# Mutational analysis of a nanobody designed against ribosomal protein uS17

Target, bacterial small ribosomal subunit protein uS17: MSERGFNRTIKGVVVSNKMDKTIVIRAERLVKHPVFHKYTRKHVKYMVHDEKNECKVGDTVIVMESRPLSRLKRWRMLRIVAKAE

Starting nanobody (VHH): QVQLVESGGGLVQPGGSLRLSCAASGFTSPIELMAWFRQAPGKEREGVSWLYPSDDYTTYVDSVKDRFTISRHNANNTVYLQMNMLKPEDTAIYYCAAIPESRLRLGVVVDWYWGQGTQVTVSS

Structure prediction before any mutation:
Amino acid sequence: MSERGFNRTIKGVVVSNKMDKTIVIRAERLVKHPVFHKYTRKHVKYMVHDEKNECKVGDTVIVMESRPLSRLKRWRMLRIVAKAE
Amino acid sequence: QVQLVESGGGLVQPGGSLRLSCAASGFTSPIELMAWFRQAPGKEREGVSWLYPSDDYTTYVDSVKDRFTISRHNANNTVYLQMNMLKPEDTAIYYCAAIPESRLRLGVVVDWYWGQGTQVTVSS
């Protein structure tokens, strides 16, 4: 386990808020194809903990990496930086 | 070269206070997000407090809320952490961290710039 742990940050857009204390945001990452061993750019979604249920679809948020809160939830909401129009 | 330098750590009794300082230099774009993290013995590093220089918005983890105050000096990229009512569980290495505006792009996972850390020990 890295000394710097789980501290990375994403600025992303909320694409779902249908679950209690959970939002989904969209981000990008390079993904190595396991067979062809080349990198492609993909949109990926992250499940994010929103303790106060304050995010809405379309909000721009900053989220921070954390220890897994569940099997799929490894991020937590830090701040809404722009609200949906 | 980007550099973050912490100071102000030390040994203090329970109930006491300390003020940490972090001087940031070498950034070529404005700092968008500043933070203090801490790592206690045998534990993972955790965020403690965050500050957004553009509007001085601040946030804290619940365990330090109302005891710690993050602030900054207006013109010189120095961030402070005023720690009051210190408890033994606050014992940790405290790290200053920052993300410049140019690094925090929409949709991209980014890492912080880190200082070397300063030790805070709360013990009777």

Residues are numbered sequentially along each chain, not by an antibody scheme. Structures and outcomes alike are computed, with each effect inferred from predicted complexes rather than measured.

The site is mostly a face of β-strands, including target residues T9–V13, E28, Y46, I62, M64, L78 and R79, together with the target's F6–R8 loop. In the starting design, CDR3 forms backbone hydrogen bonds with target T9, K11 and E28, while CDR2 covers target I62, M64, L78 and R79. Binder E32 and D55 make salt bridges with target K11 and R79, respectively. Each step mutates the reference, which is the best design so far and initially the starting nanobody.

## 1. L104D

Set against the reference, the L104D variant is predicted to bind far more weakly. In CDR3, L104 packs against target K11 and I62, whereas the aspartate variant has no reliable pose. A nearby lysine might seem to invite an acid, but this position probably needs nonpolar contact with the isoleucine and the lysine's hydrocarbon stem. The mutation is dropped.

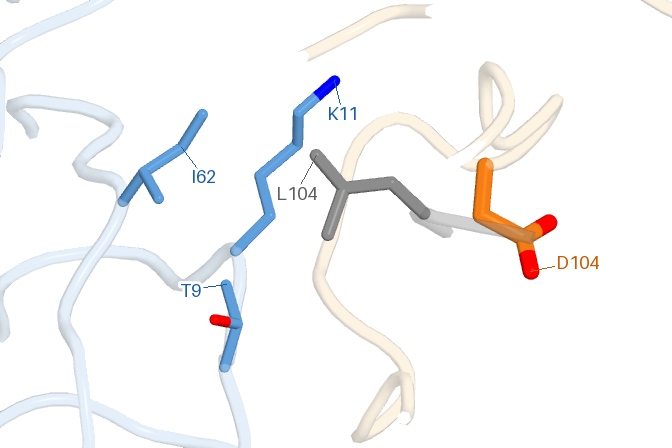
L104D near target T9, K11 and I62, with the old side chain in gray, the new one in orange and target residues in blue. These views use one predicted model apiece and draw its polar contacts as dashes; the description keeps to bonds found in a majority of the models.

## 2. G107N

With G107N, the binder may well bind much as before. This CDR3 position keeps its backbone hydrogen bonds to target K11 and E28, and the new side chain rests against target A27. There appears to be room for more than glycine, but the added contact brings no clear benefit and the reference stands.

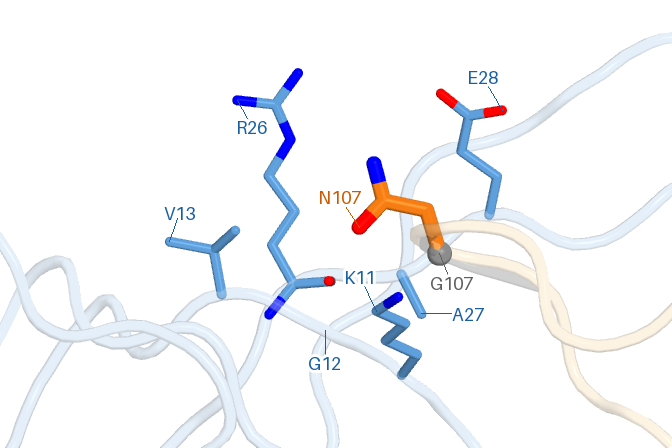
G107N beside target K11–V13 and R26–E28.

## 3. Y52L

In the modelled complex, the Y52L variant binds more favorably than the reference. In CDR2, Y52 packs against target I62 and R79, while leucine touches only R79. Framework residue F37 also loses contact with target M64. The smaller side chain may fit more easily, though these contact losses do not explain the gain. Y52L is carried forward.

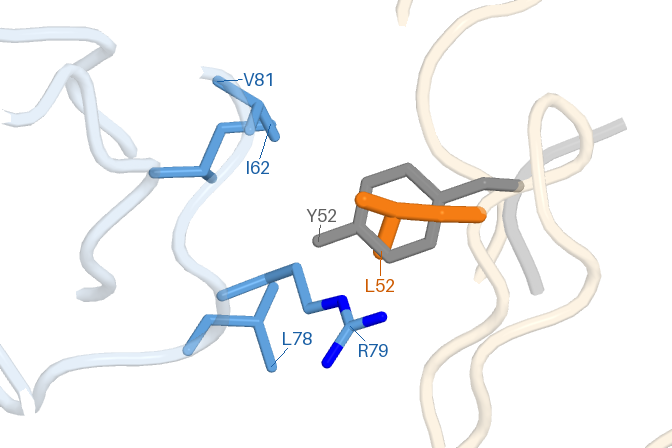
Y52L with target I62, L78, R79 and V81.

## 4. D55E/V109N/V110Q

D55E/V109N/V110Q greatly weakens predicted affinity, and no dependable pose emerges. In the reference, D55 of CDR2 pairs with target R79. In CDR3, V109 packs against target R8, I10 and Y46, and V110 meets target T9 through both backbone and side chain. Replacing two strand-favoring valines with polar amides could disrupt this segment, but the three effects cannot be separated. None is kept.

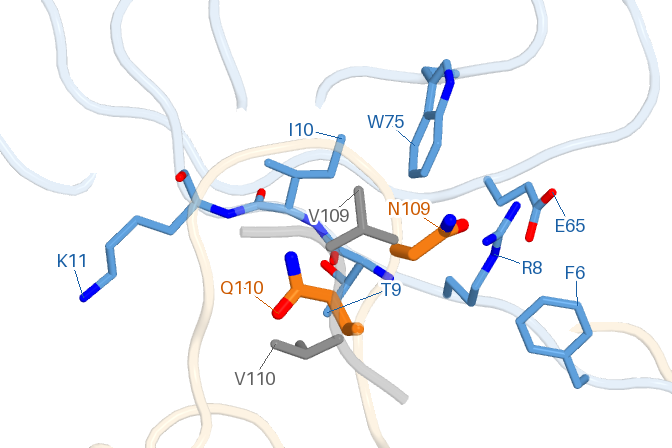
V109N and V110Q with target F6, R8–K11, E65 and W75.

## 5. D55P

Compared with the reference, the D55P variant is computed to be far inferior. The salt bridge to target R79 gives way to a backbone hydrogen bond with the same residue. Binder R105 also moves away from the like-charged target R41, without rescuing the design. Loss of the charge pair is a likely cause, and proline may also constrain CDR2 unfavorably. D55 is retained.

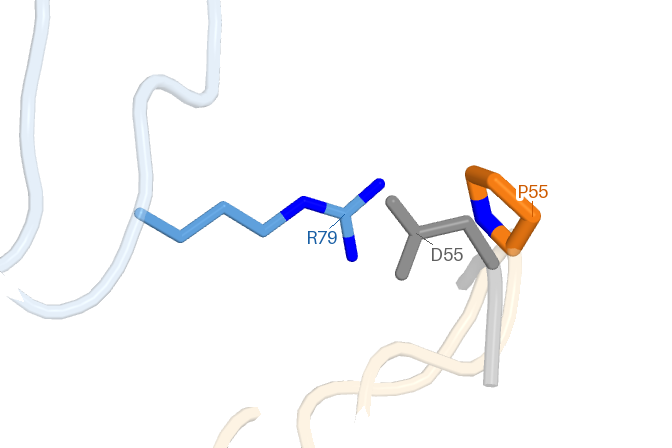
D55P opposite target R79.

## 6. Y57F/V108G/V109I

With Y57F/V108G/V109I, the binder is expected to bind much less avidly, and its placement becomes uncertain. In the reference, Y57 of CDR2 lies against target R79, V109 packs on target R8, I10 and Y46, and V108 only grazes target T9–K11 and E28. A glycine following G107 could make CDR3 too flexible, although this step isolates no single cause. The set is discarded.

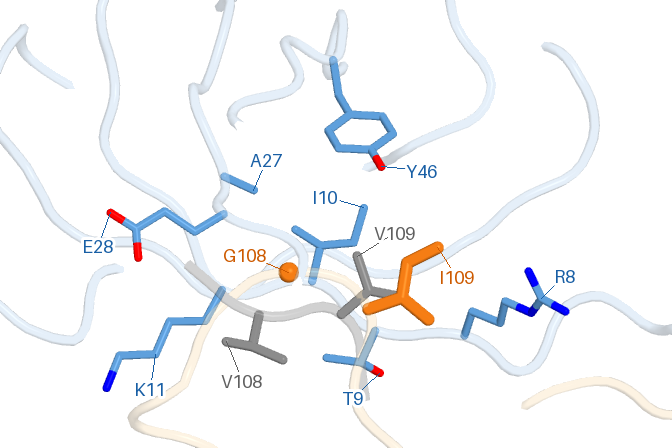
V108G and V109I with target R8–K11, A27, E28 and Y46.

## 7. V110L

In simulation, the V110L variant binds far less favorably than the reference. V110 packs on target T9 and hydrogen-bonds to it backbone to backbone, but with leucine no credible complex forms. Both side chains are hydrophobic, so shape probably matters: valine branches at the β-carbon, which favors an extended strand, whereas leucine branches further out. The reference is unchanged.

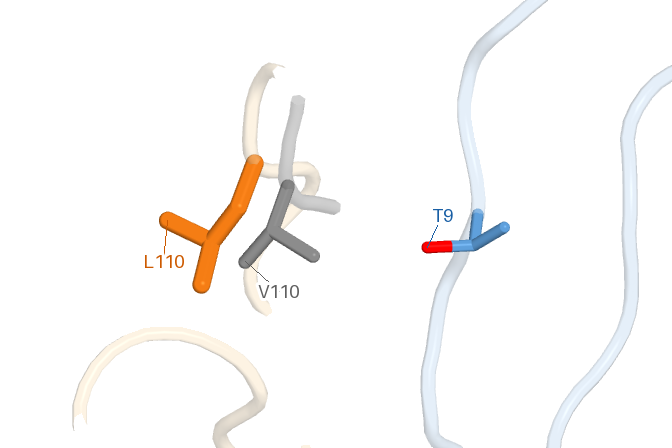
V110L next to target T9.

## 8. V109I

V109I leaves predicted affinity essentially as it is. Isoleucine preserves the β-branching and packs against the same target residues, R8, I10 and Y46. This tolerance suggests that the loss in step 6 comes from Y57F, V108G or the combination. With no gain, V109I is not adopted.

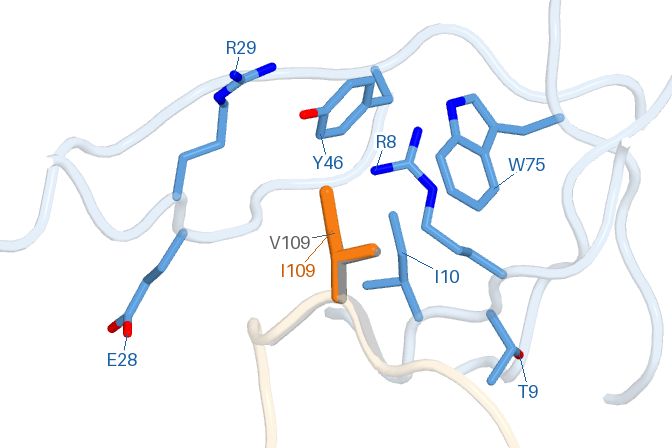
V109I among target R8–I10, E28, R29, Y46 and W75.

## 9. W50Y

The W50Y variant is indistinguishable from the reference in predicted binding. At this CDR2 position, tyrosine covers target M64 and L78 just as tryptophan does, and binder W112 gains contact with target M64. Either aromatic ring seems adequate for this nonpolar patch. W50 stays.

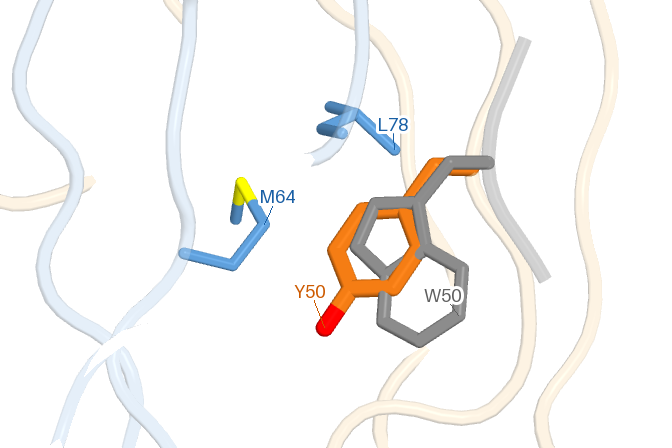
W50Y against target M64 and L78.

## 10. I99Y

With I99Y, the binder may well bind far less avidly. I99 of CDR3 packs against target T9, and the tyrosine variant cannot be placed with confidence. The bulky ring may crowd the interface or disturb the loop's conformation. The mutation is not kept.

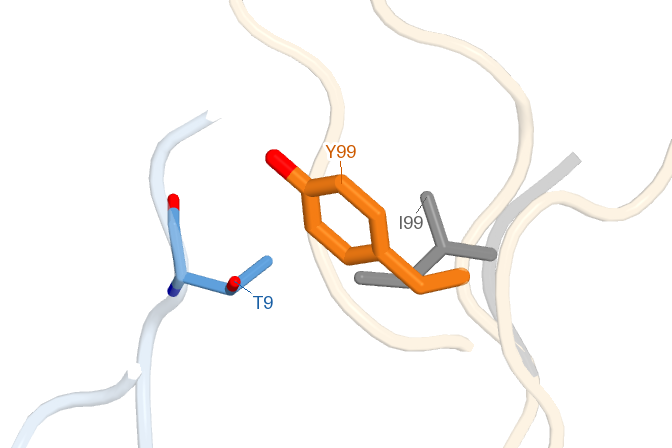
I99Y near target T9.

## 11. E32P/Y57F/V108G

The modelled E32P/Y57F/V108G variant binds much less favorably than the reference and has no well-defined pose. E32P removes the CDR1 acid that pairs with target K11. Y57F takes the hydroxyl off the ring lying on target R79, and V108G removes a side chain that makes only light contact. The last two also appear in step 6, which casts suspicion on that pair and leaves the effect of E32P unresolved. All three are dropped.

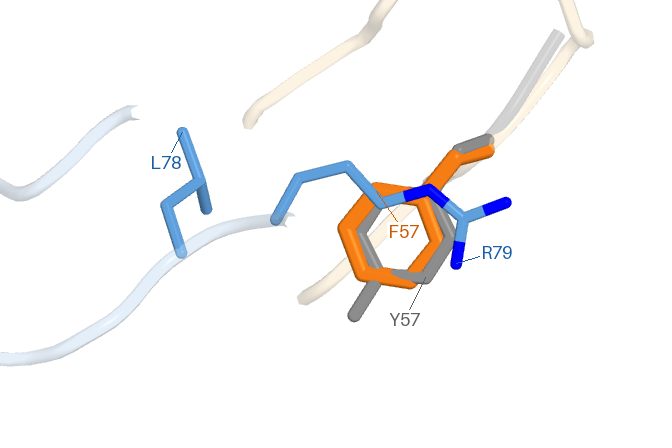
Y57F with target L78 and R79.

## 12. Y57W/L104F/V110T

Y57W/L104F/V110T improves predicted affinity. W57 reaches target L78 as well as R79. F104 keeps the leucine's contacts with target K11 and I62, extends to T9 and I10, and adds a backbone hydrogen bond to K11. T110, β-branched like valine, preserves the backbone bond to target T9 but no longer packs against it.

Elsewhere, binder F37, E44 and W112 gain packing on target M64, F6 and T9, respectively, while binder L52 leaves target R79 and binder I99 leaves target T9. Broader coverage by the two larger side chains is a plausible explanation, but no mutation can be credited alone. All three enter the reference.

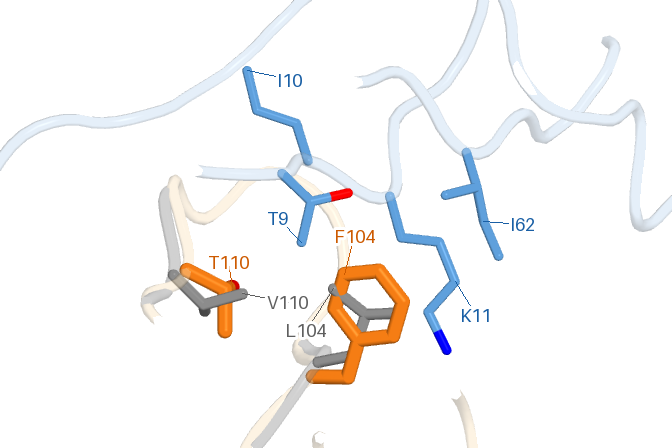
L104F and V110T with target T9, I10, K11 and I62.

## 13. F104R

Against the new reference, the F104R variant is predicted to be far inferior. The phenyl ring spans target T9–K11 and I62, and no reliable pose survives its replacement. Arginine would bring a positive charge to a largely nonpolar spot beside target K11. Together with L104D, this suggests that the position suits hydrophobic residues over either charge. F104 is retained.

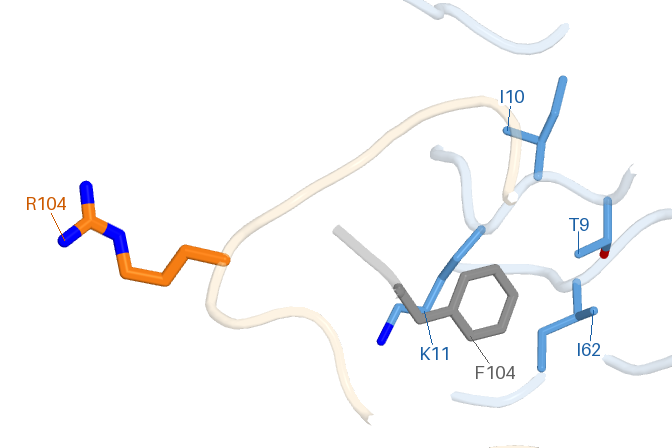
F104R near target T9, I10, K11 and I62.

## 14. D55S/V109I/T110I

With D55S/V109I/T110I, the binder is expected to bind less avidly. S55 loses the salt bridge to target R79 and makes no lasting target contact. I109 keeps its packing on target R8, I10 and Y46, and I110 keeps the backbone bond to target T9. Binder L52 regains target R79, but binder D111 and W112 lose packing on target R8 and T9, respectively.

The missing salt bridge is a likely contributor, in line with step 5, though it is not isolated here. The pose persists with isoleucine at 110, unlike with leucine on the earlier reference, which fits a preference for β-branching. The set is not adopted.

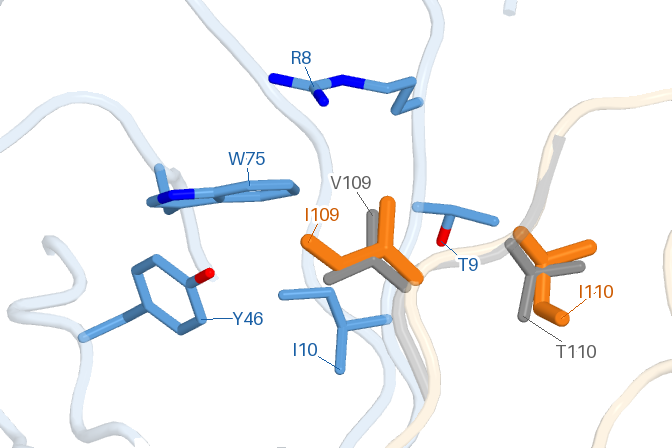
V109I and T110I with target R8–I10, Y46 and W75.

## 15. G107N

In the modelled complex, the G107N variant binds more favorably than the current reference. The backbone bonds to target K11 and E28 remain, and the asparagine now hydrogen-bonds to the backbone of target V13. Binder L52, T59 and V108 also gain packing on target I62, L78 and E28, respectively.

In step 2, the same mutation makes no such bond and has little effect. The intervening mutations may seat CDR3 so that the amide can reach its partner. G107N is carried forward.

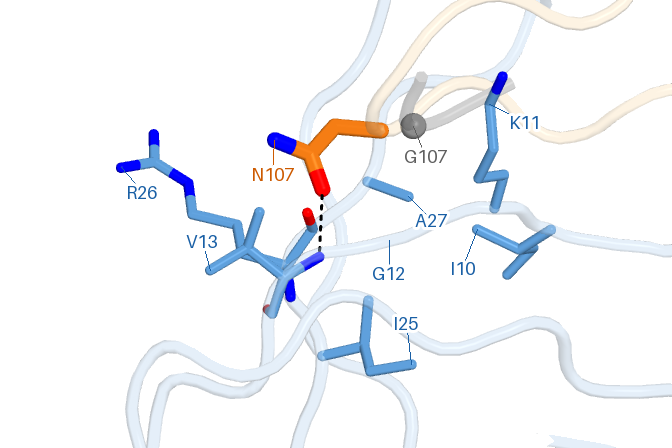
G107N beside target I10–V13 and I25–A27.

## 16. W57F

W57F sharply weakens predicted affinity. Phenylalanine still touches target R79 but no longer reaches L78, and the pose shifts. Binder F37 and L52 lose target M64 and I62, respectively, and framework residue R45 loses a hydrogen bond to target N7. New packing by binder E32 on target K11 and I62, and by binder L33 on target L78, does not compensate. The larger indole probably helps hold CDR2 in place, so W57 stays.

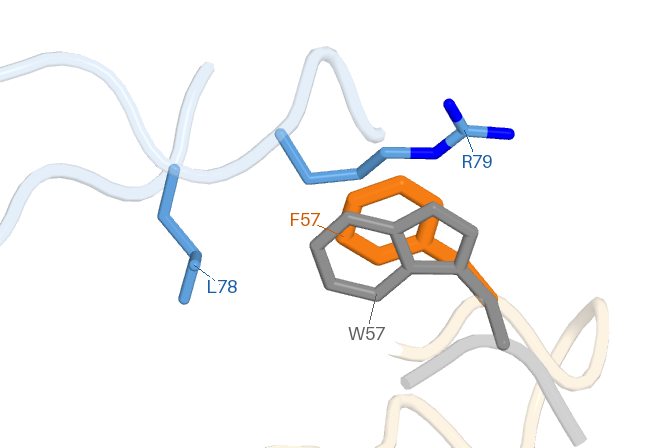
W57F against target L78 and R79.

## Final design

The best design is the step 15 variant, Y52L/Y57W/L104F/G107N/V110T. It is predicted to bind far better than the starting nanobody, and its interface is modelled with confidence.

Final sequence: QVQLVESGGGLVQPGGSLRLSCAASGFTSPIELMAWFRQAPGKEREGVSWLLPSDDWTTYVDSVKDRFTISRHNANNTVYLQMNMLKPEDTAIYYCAAIPESRFRLNVVTDWYWGQGTQVTVSS

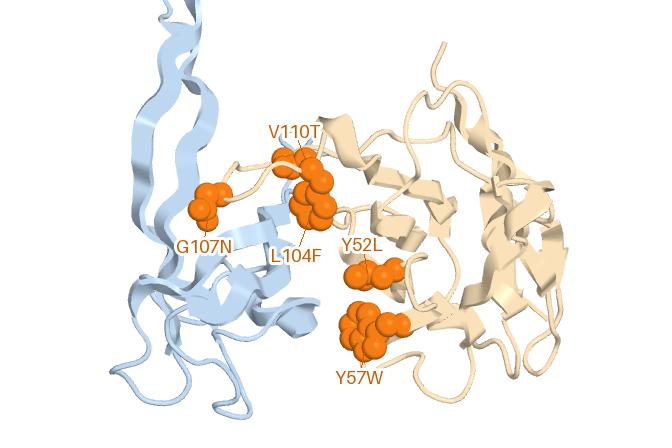
The whole final complex, with the target in pale blue, the binder in pale orange and the side chains that differ from the start as orange spheres.

## What the target wants from a binder

The predictions favor a CDR3 whose backbone pairs with target T9, K11 and E28 through binder positions 107, 109 and 110. Valine or isoleucine suits 109, against target R8, I10 and Y46, and a small β-branched residue suits 110. Position 104 favors a hydrophobic side chain over target K11 and I62, with phenylalanine in the best design. Asparagine at 107 appears to help when it can reach the backbone of target V13.

In CDR2, the models favor tryptophan or tyrosine at 50 over target M64 and L78, leucine at 52, aspartate at 55 to pair with target R79, and tryptophan at 57 to span target L78 and R79. Binder E32, F37, L106 and W112 also contact the target in the final model, but none is tested alone.

The predictions disfavor charge at 104, leucine at 110, tyrosine at 99, phenylalanine at 57 and removal of the acid at 55. Glycine at 108, proline at 32 and amides at 109 and 110 also warrant caution, although they are tested only in combinations.